# Antibody Fv variants against UPF0102 protein DFR64_0538

Target, UPF0102 protein DFR64_0538 from Chloroflexota (residues unprefixed): MTENKTLTHNQRLGRWGEEAARQYLLAQGLEIVNSNVRTAYGEIDVLARQGEVLVFCEVKTRRTRTFGHPEVAVTPKKQEHMRNAALDYLQTHNLLDSPWRIDVLAIEKDSQDIKNPVKVTWFQNALSG

Starting Fv (heavy chain H: and light chain L:, each numbered sequentially): VH: EVQLVQSGAEVKKPGSSVKVSCKASGGSFSFSLFSWVRQAPGQGLEWMGVIFTLFGKTDYAQKFQGRVTITADESTSTAYMELSSLRSEDTAVYYCARLSYALDEKEMYYWGQGTLVTVSS VL: NFMLTQPHSVSESPGKTVTISCTRSSGGIEYVSVQWYQQRPGSAPTTVIYRNNERPSGVPDRFSGSIDSSSNSASLTISGLKTEDEADYYCQSKASGPYYEVFGGGTKLTVL

Co-folded model of the target and the binder:
């Protein structure tokens, strides 16, 4: 359904970031398995596969308006929720024995930089354990 | 609906270059990739390379590395493939194919009509 | 790098079912997404299956795709064959590190 007219400015930026993340991961050679997957512990932004490894991606998006790097720190509570969401997915699909990891994609949209309007920082295996 | 219209057939001499265009309509240009695939007479499909339009990232098949350049122009919704140092074995139909990663589009290729490039002395 | 191997040709009678195989040479078929393209003589390819088993709008449901990890292959199955199905069929997949695309060698389907 094309109900984008009801989305807030921040919701539109988040959707844009998730679409950019999907293109980025595929450009790196990963397969996209699913997006916006609901679990008992929240939503998985992008689920991908690199070889045999399932990659649970958290996407963080902002516009570049000031000097500095995108905020990529994830609180211990958020980290636990991300792990639990991944484990819930794996259990529901009988994939608990499969190799997996959690990644963070920090995406920065710079509408002032025509040559490089998008910057991605990819933190692989961002939540070890 | 996504449609791809390619430039017309070309006849080229060995050693020259050819640049084929692929104008896209429908769908999101920014969240697309464009692959270029060629087919020599009586042969199968051969992948040449790709451009990811949002990032401008290109990847080329090793066989064409150094001879192929793929570009995209968002303002005209057009992708380009340029092949240099042409040889008679480069005679083929050249196809562009477009795939979108936008969440509201199908993740599948749409194909252009093809462009015959003939290399002869 | 890996290869996708298809039979060179297959034939079958109208109304019957044909299966075209696409075997991955190394690495598991379940770890890549397989697409299928139909190419009629003198025409551009068109997508008939993407993401292993999904059909674009306008493709009849008698076209189906599947994968089988035990044989490390994908299959295109066309039931209720019609003479209009006579074409070349290509499987295709994508791989990582760096990005590249692999096409099968193509299969000529003859409907007799």
């Amino acid at each position: 359904m094309t109900e984008n007219k009801t989305l807030t400015h921040n919701q539109r930026l988040g959707r844009w970031g998730e679409e950019a993340a999907r293109q980025y991961l595929l450009a790196q050679g990963l397969e996209i398995v699913n997006s916006n997957v609901r679990t008992a512990y929240g939503e998985i932004d992008v689920l991908a596969r690199q070889g045999e490894v399932l990659v649970f991606c958290e996407v963080k998006t902002r516009r570049t308006r000031t000097f500095g790097h995108p905020e990529v720190a994830v609180t211990p509570k958020k980290q636990e929720h991300m792990r639990n969401a991944a484990l819930d997915y794996l259990q529901t699909h009988n994939l608990l024995d499969s190799p997996w990891r959690i990644d963070v994609l920090a995406i920065e949209k710079d509408s002032q930089d025509i040559k490089n309007p998008v910057k991605v920082t990819w933190f692989q295996n961002a939540l070890s354990g | 609906e996504v449609q791809l219209v390619q430039s017309g057939a070309e006849v080229k001499k060995p050693g020259s270059s050819v640049k084929v265009s692929c104008k896209a309509s429908g769908g999101s240009f920014s969240f697309s990739l464009f692959s270029w695939v060629r087919q020599a007479p009586g042969q199968g499909l051969e992948w040449m390379g790709v451009i990811f339009t949002l990032f401008g990232k290109t990847d080329y098949a090793q066989k064409f590395q150094g001879r192929v350049t793929i570009t995209a122009d968002e303002s005209t919704s057009t992708a380009y493939m340029e092949l240099s140092s042409l040889r008679s074995e480069d005679t083929a139909v050249y196809y562009c194919a477009r795939l979108s990663y936008a969440l509201d589009e199908k993740e599948m290729y749409y194909w252009g009509q093809g462009t015959l490039v003939t290399v002869s002395s | 790098n890996f290869m996708l191997t298809q039979p060179h040709s297959v034939s079958e009678s109208p109304g019957k079912t044909v299966t075209i195989s696409c075997t991955r040479s190394s690495g598991g078929i379940e770890y890549v997404s397989v697409q299928w393209y139909q190419q009629r003589p003198g025409s551009a390819p068109t997508t008939v299956i993407y993401r292993n088993n999904e059909r674009p709008s306008g493709v009849p449901d008698r076209f189906s795709g599947s994968i089988d990890s035990s044989s490390n292959s994908a299959s295109l199955t066309i039931s209720g064959l019609k003479t209009e199905d006579e074409a070349d069929y290509y499987c295709q997949s994508k791989a990582s590190g760096p990005y590249y695309e692999v096409f099968g060698g193509g299969t000529k389907l003859t409907v007799l």

However plausible, the structures and binding effects below were all computed, not measured.

## Candidate 1

Predicted binding by the H:L54F variant trailed far behind that of its parent, the starting Fv. In CDR-H2, H:L54 had nestled against W16, A20 and V118, with its backbone hydrogen-bonded to Q23. The variant could not be placed reliably on the target, perhaps because a rigid ring was too bulky for this hydrophobic patch.

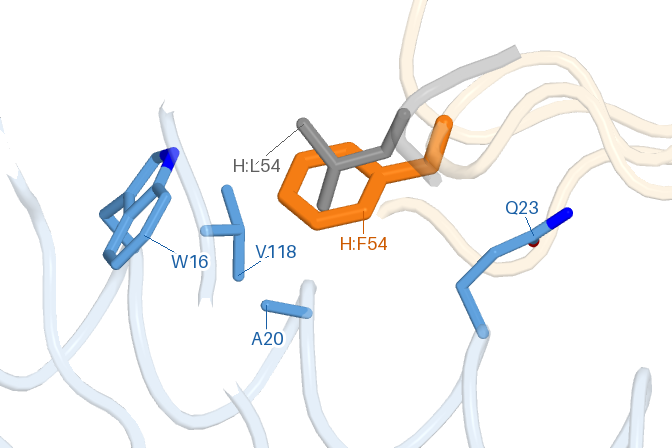
H:L54F beside W16, A20, Q23 and V118, with the old side chain gray, the new one orange and target residues blue. Throughout, dashed lines are the polar contacts of just the one model drawn; the text goes by what most predictions agree on, which may be fewer bonds.

## Candidate 2

With H:S30G and L:K94R, the modelled interface was far better than the parent's. In CDR-L3, position L:94 traded lysine's contact with L26 for an arginine salt bridge to E31. Glycine in CDR-H1 gave up a backbone hydrogen bond to Q23, and L:S96 left G29. The new charge pair was a plausible source of the gain, though neither substitution was tested alone. This candidate became the parent.

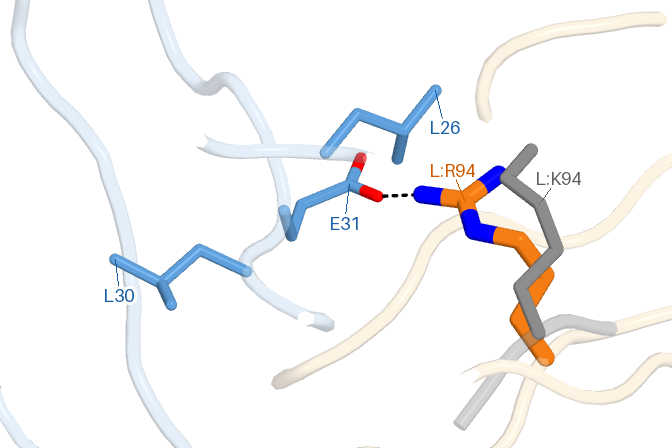
L:K94R beside L26, L30 and E31.

## Candidate 3

The variant carrying H:S32R and L:Y99K was predicted to bind far less tightly than the parent. The backbone of H:32 in CDR-H1 still bonded to Q23, but where L:Y99 in CDR-L3 had leaned on L26, lysine found no lasting partner. H:K57 also stopped packing against A27, and L:S33 lost its hydrogen bond to E31. Uncovering hydrophobic L26 may have contributed.

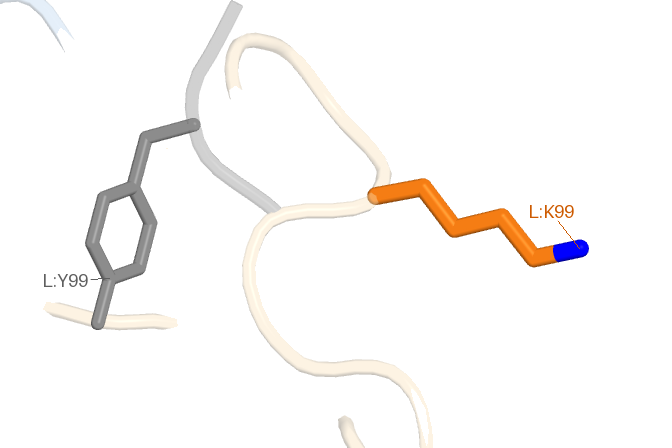
L:Y99K, with the old binder laid onto the new pose and no target residue close enough to draw.

## Candidate 4

H:D104Y with L:R94Y was expected to make binding far less avid than the parent's. The pair removed a CDR-H3 negative charge lying close to the similarly charged E19, but also the arginine that bridged to E31. No dependable pose emerged, so the two effects could not be separated.

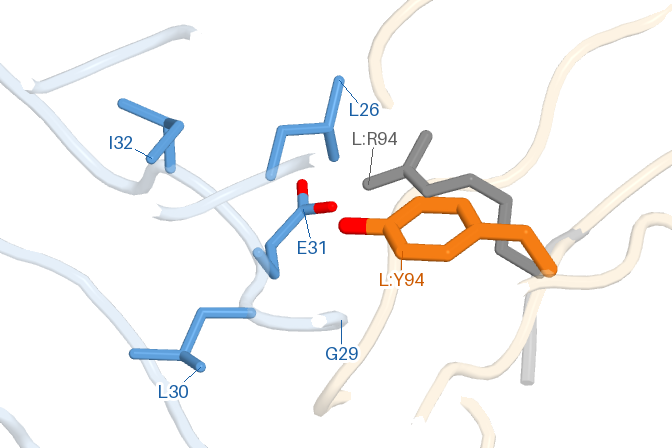
L:R94Y laid onto the parent's pose, near L26, G29, L30, E31 and I32.

## Candidate 5

L:Y31P and L:S33H, both in CDR-L1, yielded a far looser predicted binder. Tyrosine had covered R49, G51 and E52, whereas proline reached only the first two. Histidine kept serine's hydrogen bond to E31 and added packing there. Elsewhere, L:R94 gained a bond to the backbone of target L30, and H:T53 lost its backbone bond to Q23. Proline's short reach or rigidity may have been costly, though histidine could share the blame.

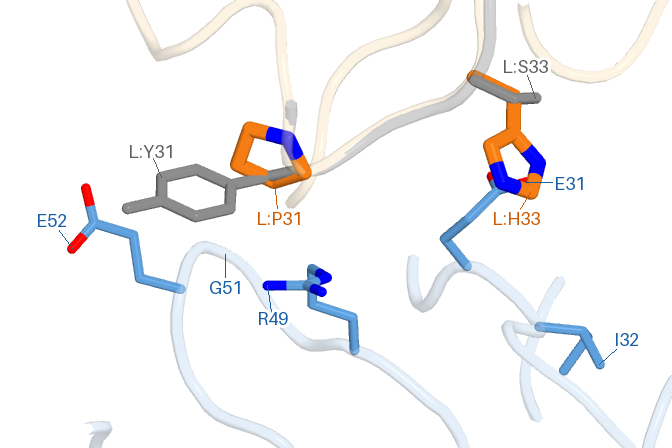
L:Y31P and L:S33H beside E31, I32, R49, G51 and E52.

## Candidate 6

Computed binding by the H:Y101H variant fell short of the parent's. This CDR-H3 tyrosine had rested on L26 and bonded to R22 through its backbone. Histidine kept both interactions and also pressed against R22 and Q23, while L:S96 regained G29. However, H:L54 lost V118 and L:R51 lost its bond to the I32 backbone, suggesting that the local gains came at the expense of the wider fit.

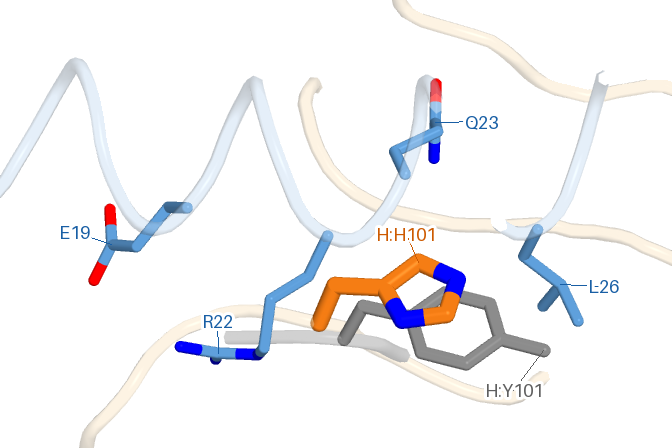
H:Y101H beside E19, R22, Q23 and L26.

## Candidate 7

For H:F55T, the modelled interface was worse than the parent's. The CDR-H2 phenylalanine had spanned Q23, Y24, V118 and V120. Threonine only grazed Q23, and the backbone bond from H:T53 to Q23 disappeared. It was probably too short to bridge the target's helix and strand.

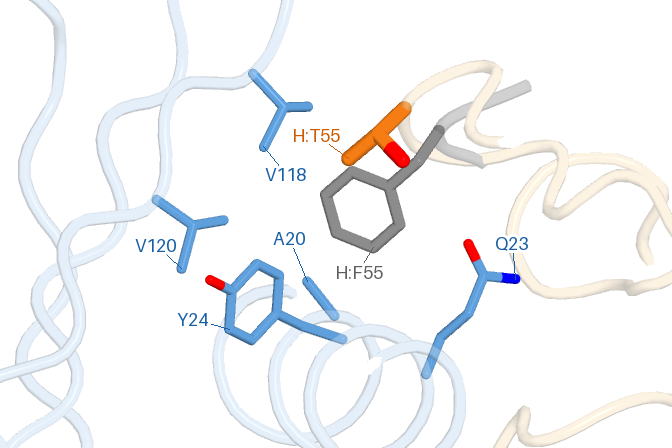
H:F55T beside A20, Q23, Y24, V118 and V120.

## Candidate 8

The H:Y101V variant was predicted to bind more tightly than the parent. Valine preserved the backbone bond to R22 and packed against R22 and Q23 instead of L26. H:G30 gained a backbone bond to Q23 as H:T53 lost one, L:S96 met G29, and L:S33 lost a bond to E31. Since histidine had reached R22 and Q23 too, valine's compact shape seemed a likelier explanation than those contacts alone. H:Y101V was carried forward.

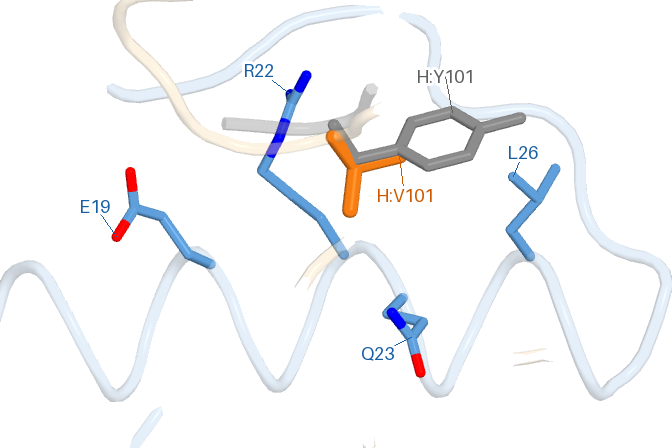
H:Y101V beside E19, R22, Q23 and L26.

## Candidate 9

With H:A102P and L:Y31F, the Fv was expected to bind far less avidly than the parent. Proline settled against E19, which alanine had only brushed, but H:L103 lost its own packing there and H:G30 lost its backbone bond to Q23. Phenylalanine retained tyrosine's contacts with R49 and E52. Proline may have distorted CDR-H3, although a role for the missing tyrosine hydroxyl could not be excluded.

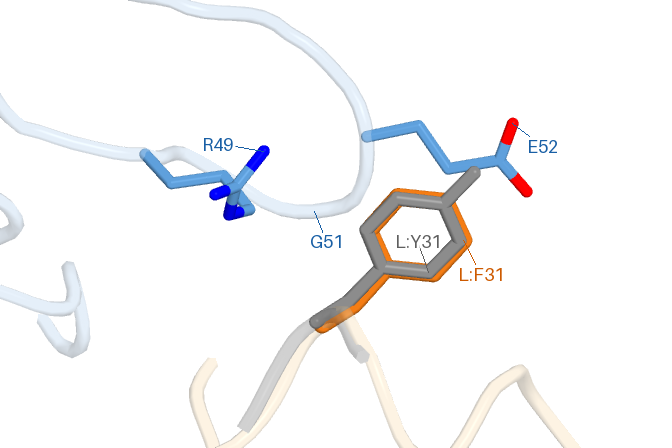
L:Y31F beside R49, G51 and E52.

## Candidate 10

H:V101T yielded a predicted binder roughly equivalent to the parent. Threonine reproduced valine's backbone bond to R22 and its packing against R22 and Q23, while a backbone bond to Q23 passed from H:F31 to H:T53. Both side chains are small and beta-branched, so shape appeared to matter more than polarity. Valine was retained.

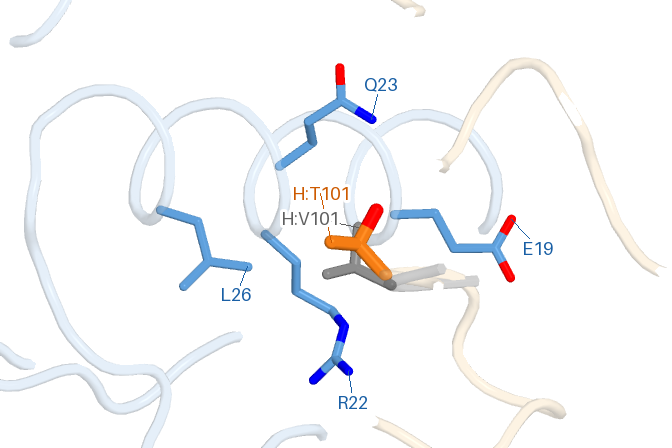
H:V101T beside E19, R22, Q23 and L26.

## Candidate 11

Predicted binding with H:G30E and L:P98R surpassed that of the parent. Glutamate kept the backbone bond to Q23 and added a hydrogen bond to W16, whose indole NH suits a carboxylate partner. H:L54 gained packing with W16, and H:F55 gained both contact with A20 and a backbone bond to Q23. Position L:98 in CDR-L3 had no persistent target contact before or after, which pointed to glutamate without ruling out an indirect effect of replacing proline. Both substitutions were carried forward.

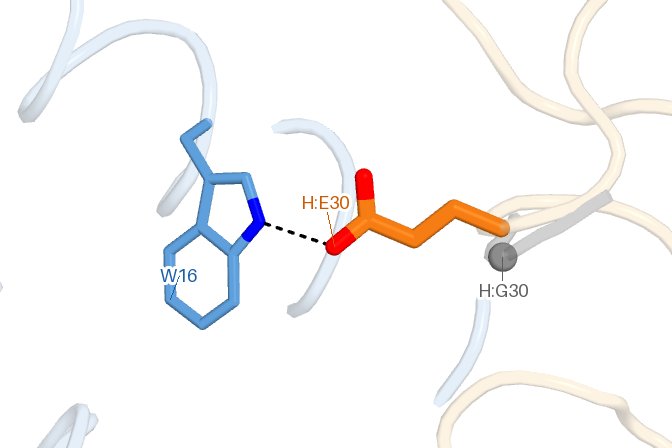
H:G30E beside W16.

## Candidate 12

With H:T53N and L:G97Q, the modelled interface was about equal to the parent's. Asparagine in CDR-H2 made a backbone bond to Q23, which threonine had only skimmed, but H:S32 and H:F55 lost theirs, and H:F55 left A20. In CDR-L3, glutamine exchanged glycine's backbone-to-backbone bond with G29 for glancing contact with Q28 and G51. The contacts did not explain why these losses cost so little. The parent stayed.

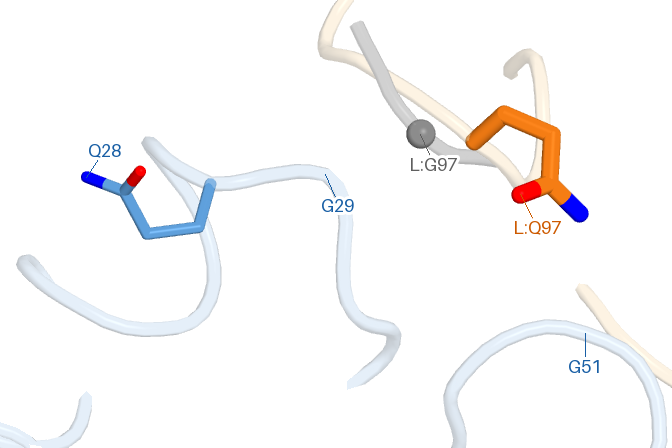
L:G97Q beside Q28, G29 and G51.

## Candidate 13

The variant combining H:L54I and L:R94E was predicted to bind far less tightly than the parent. Leucine had fitted against W16, A20 and V118, while arginine had lain on L26 and paired with E31. The variant gave no trustworthy pose. Repulsion between glutamate and E31 was one possible cause, and a poor fit for beta-branched isoleucine was another.

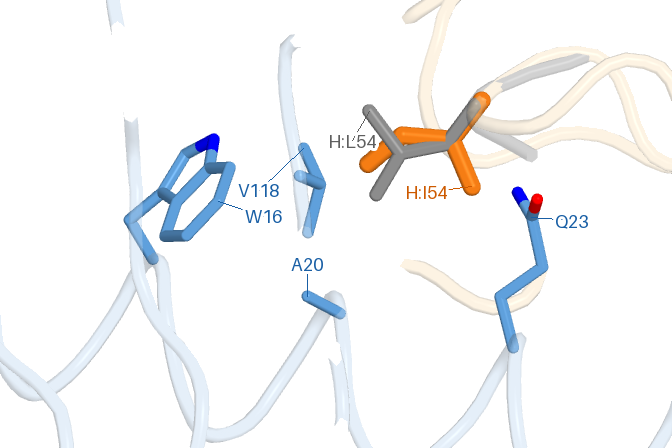
H:L54I laid onto the parent's pose, near W16, A20, Q23 and V118.

## Candidate 14

With H:F55Q and H:L99K, the Fv was expected to bind about as well as the parent. Glutamine gave up the ring's broad packing and the backbone bond to Q23, but hydrogen-bonded to the V118 backbone. Lysine in CDR-H3 lost leucine's marginal contact with L26, H:L54 left W16, and L:G97 lost its bond with G29. Being longer than threonine, glutamine may have compensated by reaching the strand, though its effect was not isolated. Neither substitution was kept.

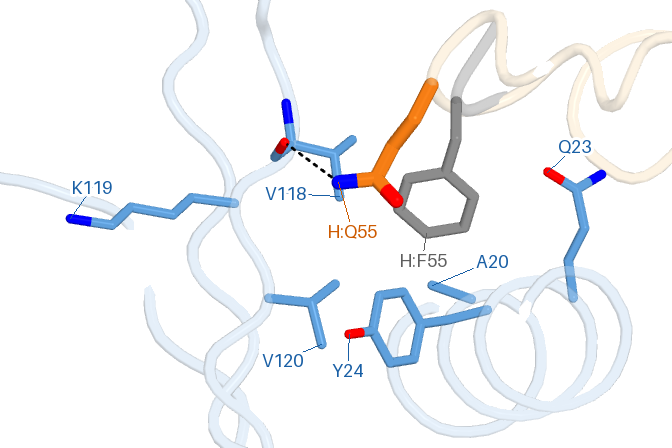
H:F55Q beside A20, Q23, Y24, V118, K119 and V120.

## Final design and target preferences

Candidate 11 was the best overall: VH: EVQLVQSGAEVKKPGSSVKVSCKASGGSFEFSLFSWVRQAPGQGLEWMGVIFTLFGKTDYAQKFQGRVTITADESTSTAYMELSSLRSEDTAVYYCARLSVALDEKEMYYWGQGTLVTVSS VL: NFMLTQPHSVSESPGKTVTISCTRSSGGIEYVSVQWYQQRPGSAPTTVIYRNNERPSGVPDRFSGSIDSSSNSASLTISGLKTEDEADYYCQSRASGRYYEVFGGGTKLTVL

It differed from the start by H:S30E, H:Y101V, L:K94R and L:P98R, and its predicted binding was far better.

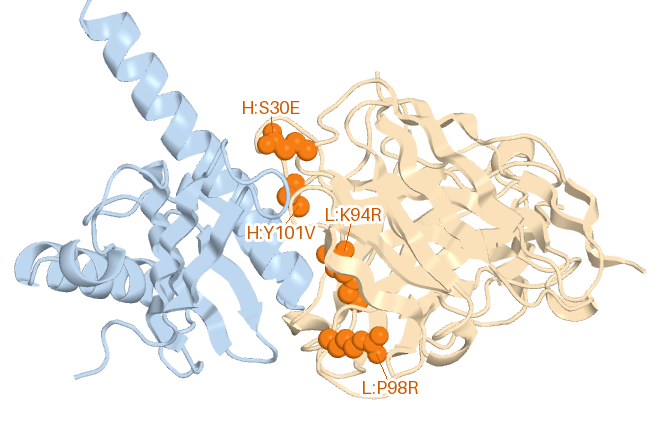
The whole final complex, with the target pale blue, the binder pale orange and side chains that differ from the start as orange spheres.

On the heavy chain, the predictions favored leucine at H:54 against W16, A20 and V118, and a side chain at H:55 long enough to reach the strand: phenylalanine, or possibly glutamine. H:101 was best served by a small, beta-branched residue against R22 and Q23. Glutamate at H:30, bonded to W16, belonged to a favored pair. Around these lay several backbone bonds to Q23, H:F52 against L26 and A27, and a salt bridge from H:E107 to R22.

On the light chain, they favored designs with arginine at L:94 opposite E31, tyrosine at L:31 across R49, G51 and E52, and tyrosine at L:99 over L26, although all this evidence came from paired substitutions.

The predictions argued directly against phenylalanine at H:54, threonine at H:55 and histidine at H:101. They also strongly disfavored these pairs, without singling out either member: H:S32R with L:Y99K, H:D104Y with L:R94Y, L:Y31P with L:S33H, H:A102P with L:Y31F, and H:L54I with L:R94E.